# Mutating a minibinder against a glutathione S-transferase-like protein

The target is a glutathione S-transferase-like protein from Pseudomonadota.

Target sequence: MPVLRDDDFVLWESNSICRYLARKAGREDLLPTAPQAAAEVEHWMDWQATEFNTAWRYAFMGLVRKDPRFQDPTAIKESIAAWTRCVQIVNTQLQQTGAWVAGREFTLADIVLGLSVHRWKMTPFAHPEMAEVERWYMALNQRPAFKRHGNNGVA

Starting binder: MSERERERREIEREIEREEDKQEMSALPFVVDLIQEALRATGSSFPGALDFELYLISPDGDDVEVFTYSN

A model of the two together, with the target as the first chain:
Amino acid sequence: MPVLRDDDFVLWESNSICRYLARKAGREDLLPTAPQAAAEVEHWMDWQATEFNTAWRYAFMGLVRKDPRFQDPTAIKESIAAWTRCVQIVNTQLQQTGAWVAGREFTLADIVLGLSVHRWKMTPFAHPEMAEVERWYMALNQRPAFKRHGNNGVA
Amino acid sequence: MSERERERREIEREIEREEDKQEMSALPFVVDLIQEALRATGSSFPGALDFELYLISPDGDDVEVFTYSN
Repeated sequence: MPVLRDDDFVLWESNSICRYLARKAGREDLLPTAPQAAAEVEHWMDWQATEFNTAWRYAFMGLVRKDPRFQDPTAIKESIAAWTRCVQIVNTQLQQTGAWVAGREFTLADIVLGLSVHRWKMTPFAHPEMAEVERWYMALNQRPAFKRHGNNGVA
Repeated sequence: MSERERERREIEREIEREEDKQEMSALPFVVDLIQEALRATGSSFPGALDFELYLISPDGDDVEVFTYSN
């Protein structure tokens, strides 16, 4: 469980910690202060932490960790399908924006979704083509911070 | 507690460990972006990066600590 401690302040939930750090550092580019712009970033972060962060479990445990409790072929196939539908949702959003997940600017939404998509890409199964996800992931991969902490060679 | 119940709890802990690894990666990513912006502008936000990050295992037995300061 990731936990932040800032003097007497203690915070958990990685997406809440990300928002805290962006606000504390005055990074309105990463997390806008205007209510509608903030909501566009935050709803993707909330969806990532719930739907997207559940979908990988069976397929990842079976295919990456090779855990004997996760080896039912039907369950693996269903997990891959559900996980890939989440990535398709991201691809559809990127088709609409033509840029980053929440709009024209890189935000916290791109960070947390980029890490989730990275796990999907590194899990060994056949991936359908996702043209806008590929363009977006390549743009993420130009960032030194993503190379250090996201695309570091592991799933 | 039954055998089936113990197995389920162990599975949940293993899944949580894998979630935590992914979630933890977002935090140093954000820190790096803040540090890059501070260096590029010559600006300093005193205490903006003065905090600790903890990665606590699901059973609480293992703790990794990352300390940040500027």

Every complex here is a model, and every binding outcome is predicted from those models rather than measured.

## The binder's helix and loop

Q22T gives a predicted loss. In the binder's helix, Gln22 hydrogen-bonds to target Asn53 and lies against Leu115 and Arg119. Threonine keeps the Leu115 contact and hydrogen-bonds to Arg119, but both it and binder Glu23 lose their bonds to target Asn53. The shorter side chain probably cannot span this site.

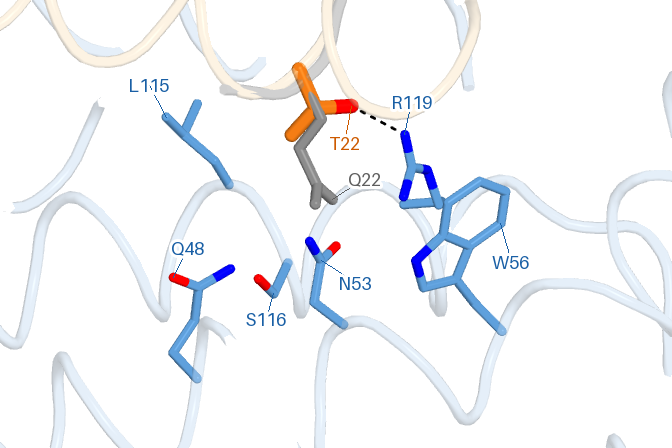
Q22T near target Asn53, Leu115 and Arg119, with the old side chain gray, the new one orange and target residues blue. Each close-up shows one of several predicted models, with close polar atoms joined by dashes; a bond that most other predictions lack is treated as absent in the text.

With A48V, computed binding goes up sharply. Ala48, in the binder's loop, only grazes target Lys24. Valine rests against Lys24 and Ala25, and its backbone gains a hydrogen bond to Lys24. The extra methyl groups likely fill spare room and help seat the loop on this target helix. This variant becomes the parent.

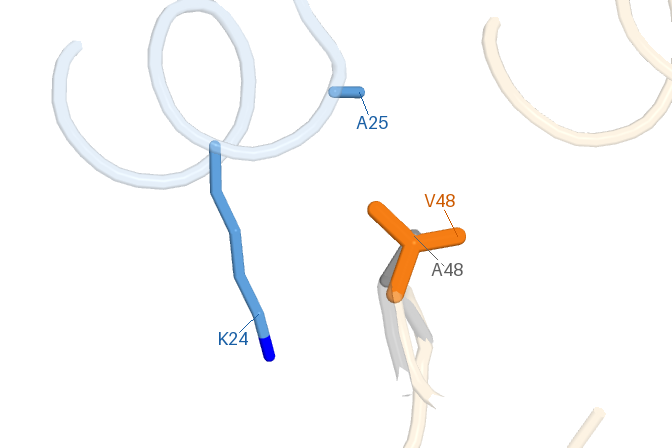
A48V beside target Lys24 and Ala25.

## Along the strand and helix

L53A causes a large predicted loss. Leu53, on the binder strand that pairs with the target's N-terminal strand, presses against target Leu4; alanine hardly reaches it. Some contacts form elsewhere, but binder Val30, Leu33 and Phe45 lose theirs with target Leu21, Leu30 and Ala25, respectively. Removing this much hydrophobic bulk may unsettle the wider packing.

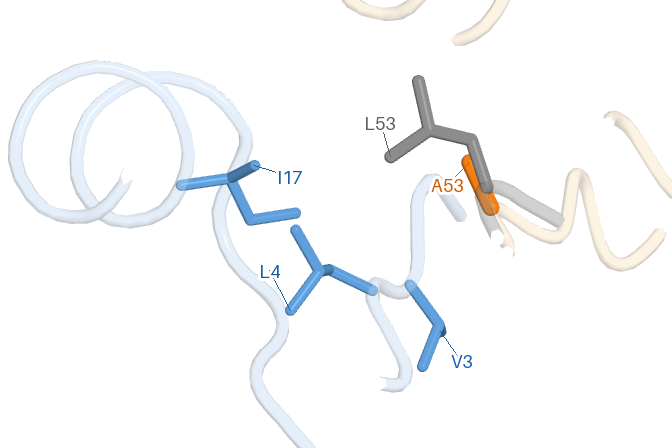
L53A with target Val3, Leu4 and Ile17.

The modelled interface deteriorates with F29M. Binder Phe29 extends from the helix into a largely hydrophobic pocket of target Phe106, Ile111, Ala145, Phe146 and His149. Methionine keeps most of these neighbors and adds Leu115, but loses Phe106. A flexible chain seems a poorer filler here than a flat aromatic ring.

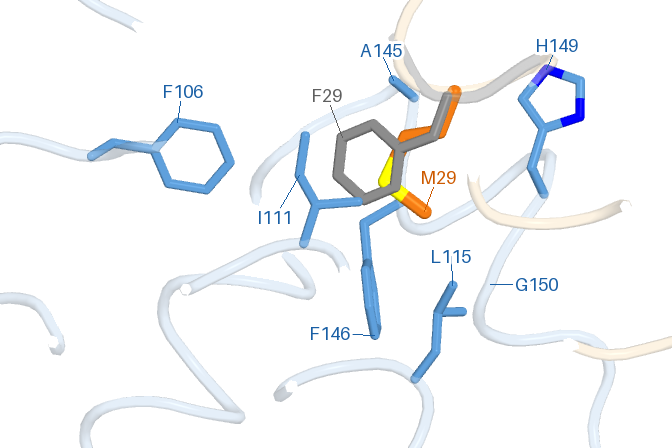
F29M among target Phe106, Ile111, Leu115, Phe146 and His149.

## Close quarters at the loop and helix

G47Y sends computed binding steeply down. The backbone of Gly47, in the binder's loop, hydrogen-bonds to target Lys24. Tyrosine lies against Lys24 and Ala25, but that bond disappears, as does binder Val48's packing with Lys24. Glycine permits backbone angles that other residues resist, and the loop may depend on them.

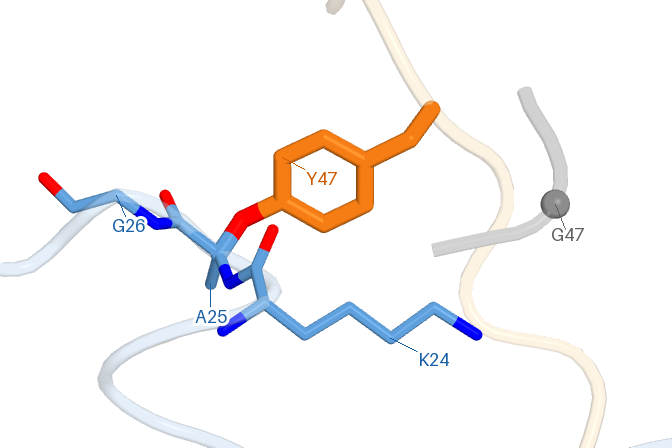
G47Y near target Lys24 and Ala25, with the old binder laid onto the new pose.

For A26M, the prediction is a loss. Ala26 on the binder's helix lightly brushes target Cys18, Ile111, Val112 and Leu115. Methionine makes fuller contact with Cys18, Val112 and Leu115, while binder Val30 trades target Leu21 for Ile111 and other helix contacts shift. The space may be too tight to accept a long side chain without disturbing the helix.

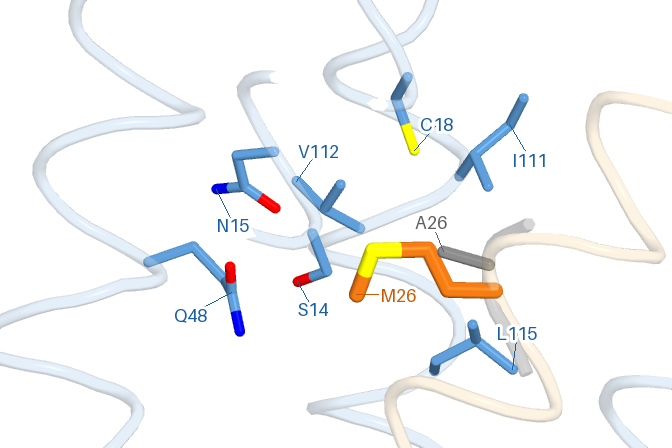
A26M facing target Cys18, Ile111, Val112 and Leu115.

## Polar helix positions and the loop

D20T makes the modelled interface much worse. Binder Asp20 hydrogen-bonds to the backbone of target Met1 and touches Pro2. Threonine retains a bond to Met1 but loses Pro2, as does binder Met24. These shifts do not readily explain so large a drop, though a negative charge may suit the target's amino terminus, and beta-branched threonine is a poor helix former.

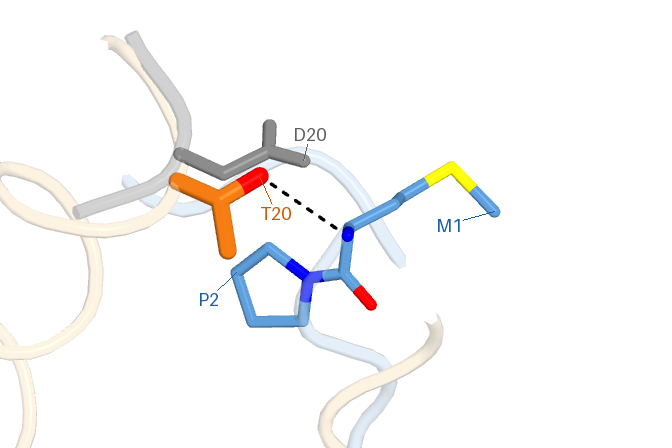
D20T next to target Met1 and Pro2.

A large predicted loss follows G47N. The binder's backbone hydrogen bond from this position to target Lys24 goes, asparagine makes almost no contact in return, and binder Phe45 leaves target Ala25. Since tyrosine and the much smaller asparagine both break that bond, the loop probably needs glycine itself.

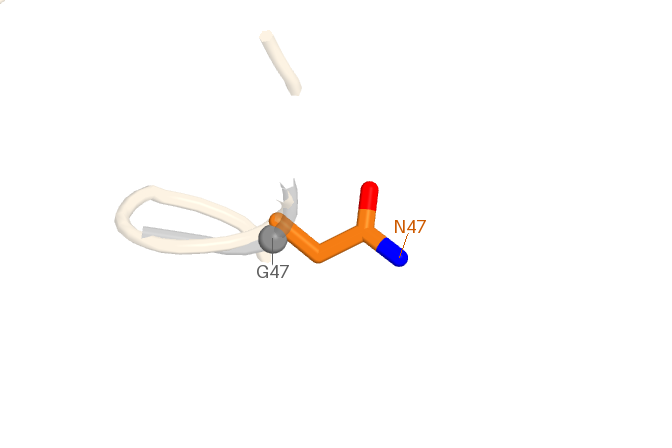
G47N, with no target residue close enough to be drawn.

Computed binding falls heavily with D32N. Asp32 on the binder's helix forms a salt bridge with target Arg148 and a hydrogen bond with His149. Asparagine touches Ala145 and hydrogen-bonds to Arg148, but gives up the salt bridge and the His149 contacts. The side chains are nearly the same shape, so the missing charge is the likely cause.

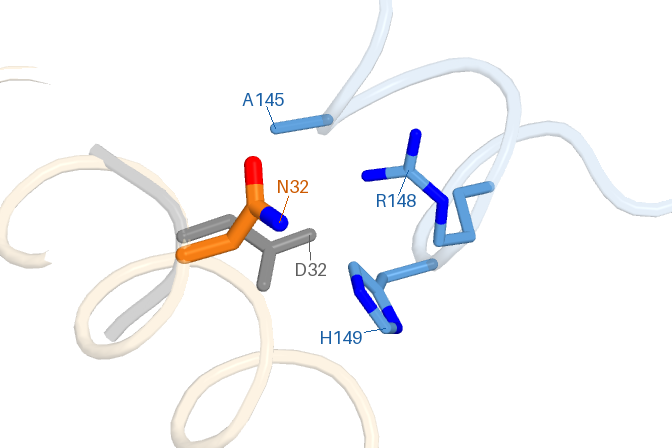
D32N with target Ala145, Arg148 and His149.

## Edges of the interface and the pocket

L55F comes out as a predicted loss. At this position on the binder's strand, leucine and phenylalanine both touch target Pro2. Around them, binder Asp20 and Met24 lose contact with Pro2 while Glu23 gains it. The ring may crowd this corner, but the contacts give no clear explanation.

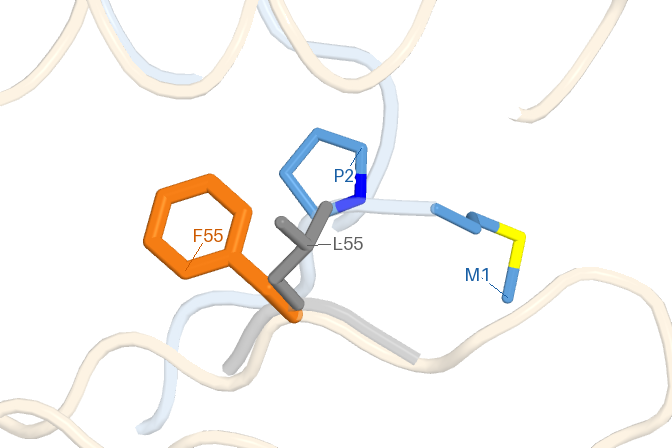
L55F beside target Met1 and Pro2.

E14Q leaves computed binding essentially unchanged. Glu14 on the binder's helix only skims target Met61 and Arg69, and glutamine does the same. With no salt bridge to lose, the charge appears dispensable. The mutation is not kept.

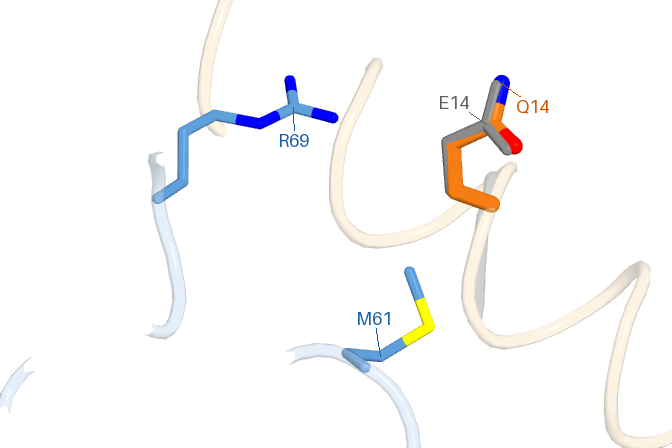
E14Q near target Met61 and Arg69.

The modelled interface holds steady with F29W. Tryptophan keeps all of binder Phe29's pocket contacts, including the one to target Phe106 that methionine lost, and also reaches Leu115 and Leu140. The pocket seems to welcome an aromatic ring without rewarding a larger one, so the parent keeps phenylalanine.

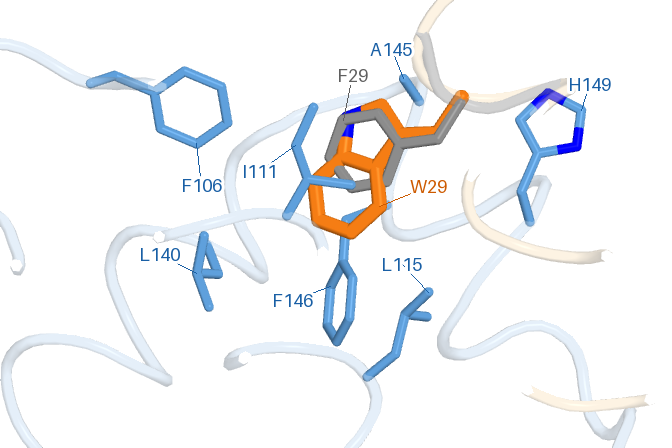
F29W among target Phe106, Leu115, Leu140, Phe146 and His149.

## The strand pairing

E52Q makes no real difference to predicted binding and is not carried forward. Binder Glu52 meets target Arg5 through both a backbone hydrogen bond and a salt bridge; glutamine keeps only the backbone bond. Strand pairing is probably what counts here. A salt bridge can be worth little when water competes for both charges.

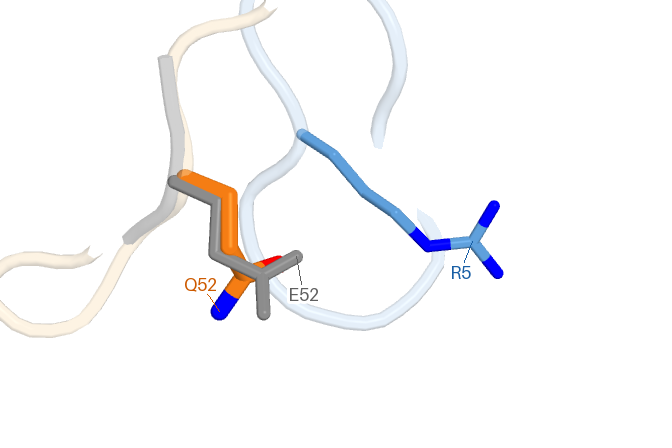
E52Q opposite target Arg5.

With F51I, computed binding goes down. Phe51 on the binder's strand touches target Leu4 and Asp6 and stretches across to Leu21 on a helix. Isoleucine holds the strand contacts but falls short of Leu21. That suggests the position needs reach as well as hydrophobicity.

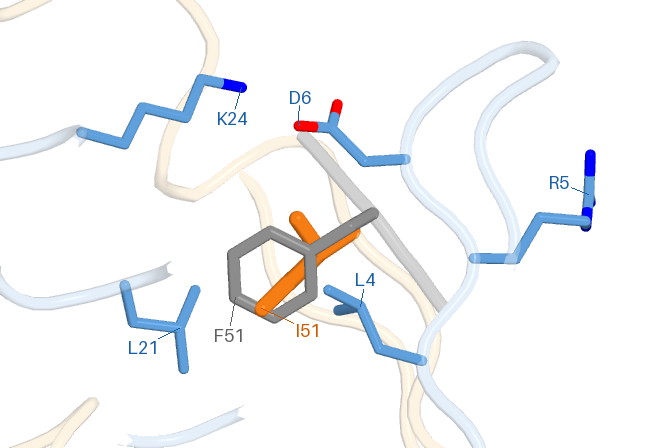
F51I with target Leu4, Asp6 and Leu21.

## The contact face of the helix

L27F produces a predicted loss. Binder Leu27 sits against target Ser14 and Ile17, and phenylalanine adds Pro2 and Cys18 to those. However, binder Val30 comes away from target Leu21 and Asp20 from Pro2. As with A26M, the extra bulk may gain local contacts at the expense of the helix's overall fit.

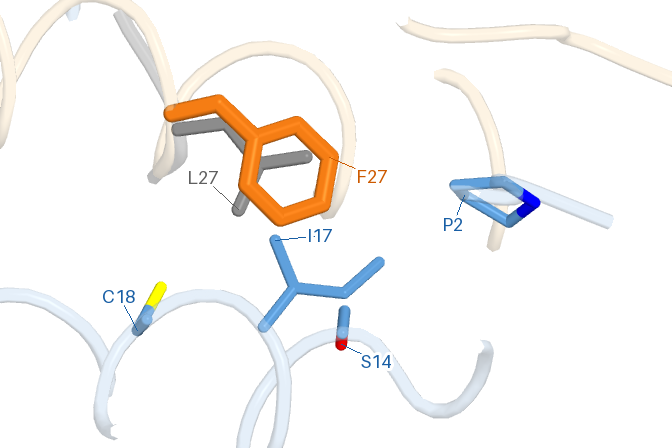
L27F among target Pro2, Ser14, Ile17 and Cys18.

E23K worsens the modelled interface. Binder Glu23 lies against target Ser14 and hydrogen-bonds to Asn53. Lysine loses the Asn53 bond, touches Pro2 instead and makes a backbone hydrogen bond to Ser14, while several hydrophobic contacts farther along the helix lapse. A long, positive side chain may fit poorly here, though charge and shape cannot be separated.

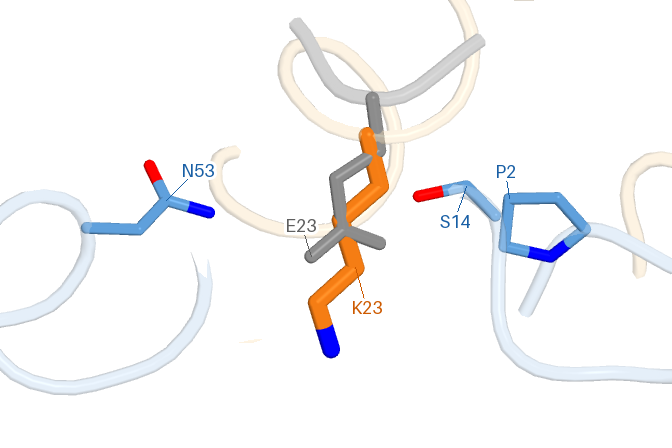
E23K with target Pro2, Ser14 and Asn53.

Predicted binding drops substantially with I15T. Binder Ile15 nestles against target Arg57 and Phe70, whereas threonine retains only Phe70. Arginine's stem offers a nonpolar surface, which the smaller, more polar threonine presumably fails to cover. Binder Val30 and Leu33 also lose contact with target Leu21 and Leu30.

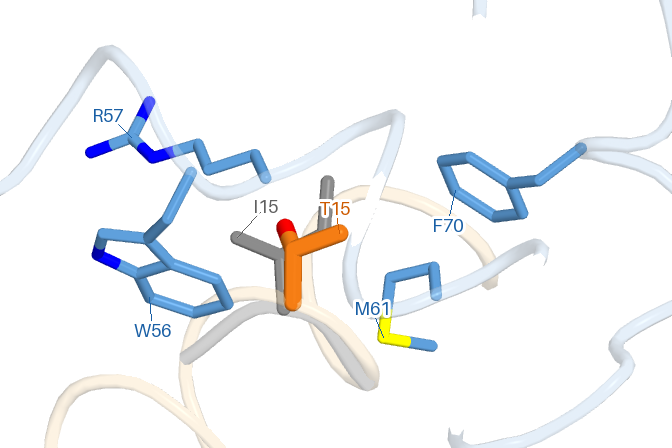
I15T near target Trp56, Arg57 and Phe70.

P28H brings a predicted gain. Proline and histidine both touch target His149, so the local contact says little about why. Proline lacks a backbone NH and tends to distort helices, and replacing it may let the binder's helix settle. Binder Gln22 gains a hydrogen bond to target Ser116, Leu27 reaches Cys18 and Asp32 reaches Ala145.

The same variant loses the contacts from binder Asp20 to target Pro2, Glu23 to Asn53 and Phe29 to His149. Those losses also occur in poorer variants, so they are unlikely to explain those outcomes alone. P28H is kept.

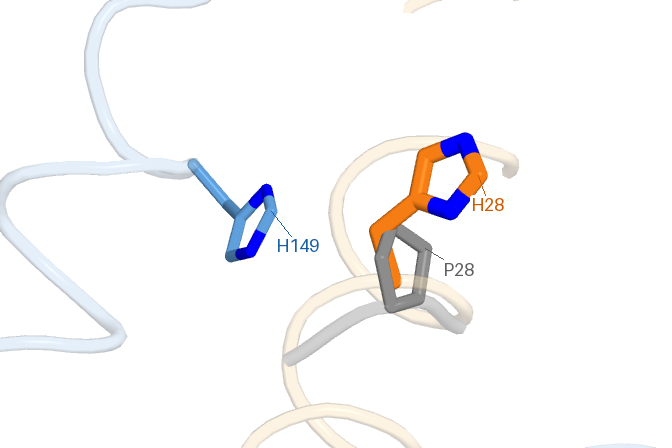
P28H against target His149.

## The whole interface

The best design is A48V/P28H, with a large predicted gain over the start and a confidently modelled interface.

Final binder: MSERERERREIEREIEREEDKQEMSALHFVVDLIQEALRATGSSFPGVLDFELYLISPDGDDVEVFTYSN

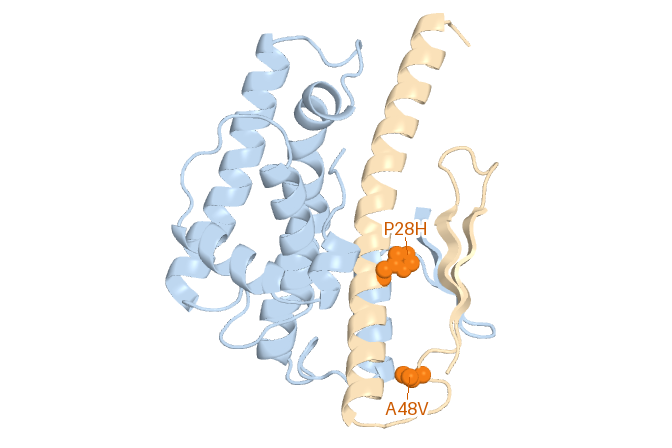
The final complex, with the target pale blue, the binder pale orange and the side chains that differ from the start as orange spheres.

The predictions favor a binder helix with hydrophobic Ile15 against target Arg57 and Phe70, and an aromatic residue at binder position 29 reaching target Phe106. On the polar side, they favor binder Asp20 near target Met1, long Gln22 by Leu115 and Arg119, Glu23 by Ser14, and negatively charged Asp32 opposite Arg148. Binder position 26 does better small, 27 with leucine than phenylalanine, and 28 with histidine than proline.

In the binder's loop, they favor Gly47 and Val48 against target Lys24 and Ala25. The binder's strand should pair with the target's N-terminal strand, with Phe51 reaching target Leu21 and Leu53 covering Leu4. The charges on binder Glu14 and Glu52 appear optional.

The changes to avoid, by these predictions, are replacing the binder's Gly47, neutralizing Asp20 or Asp32, putting lysine at 23, shrinking the hydrophobic anchors at 15, 51 and 53, and adding bulk at 26, 27 or 55.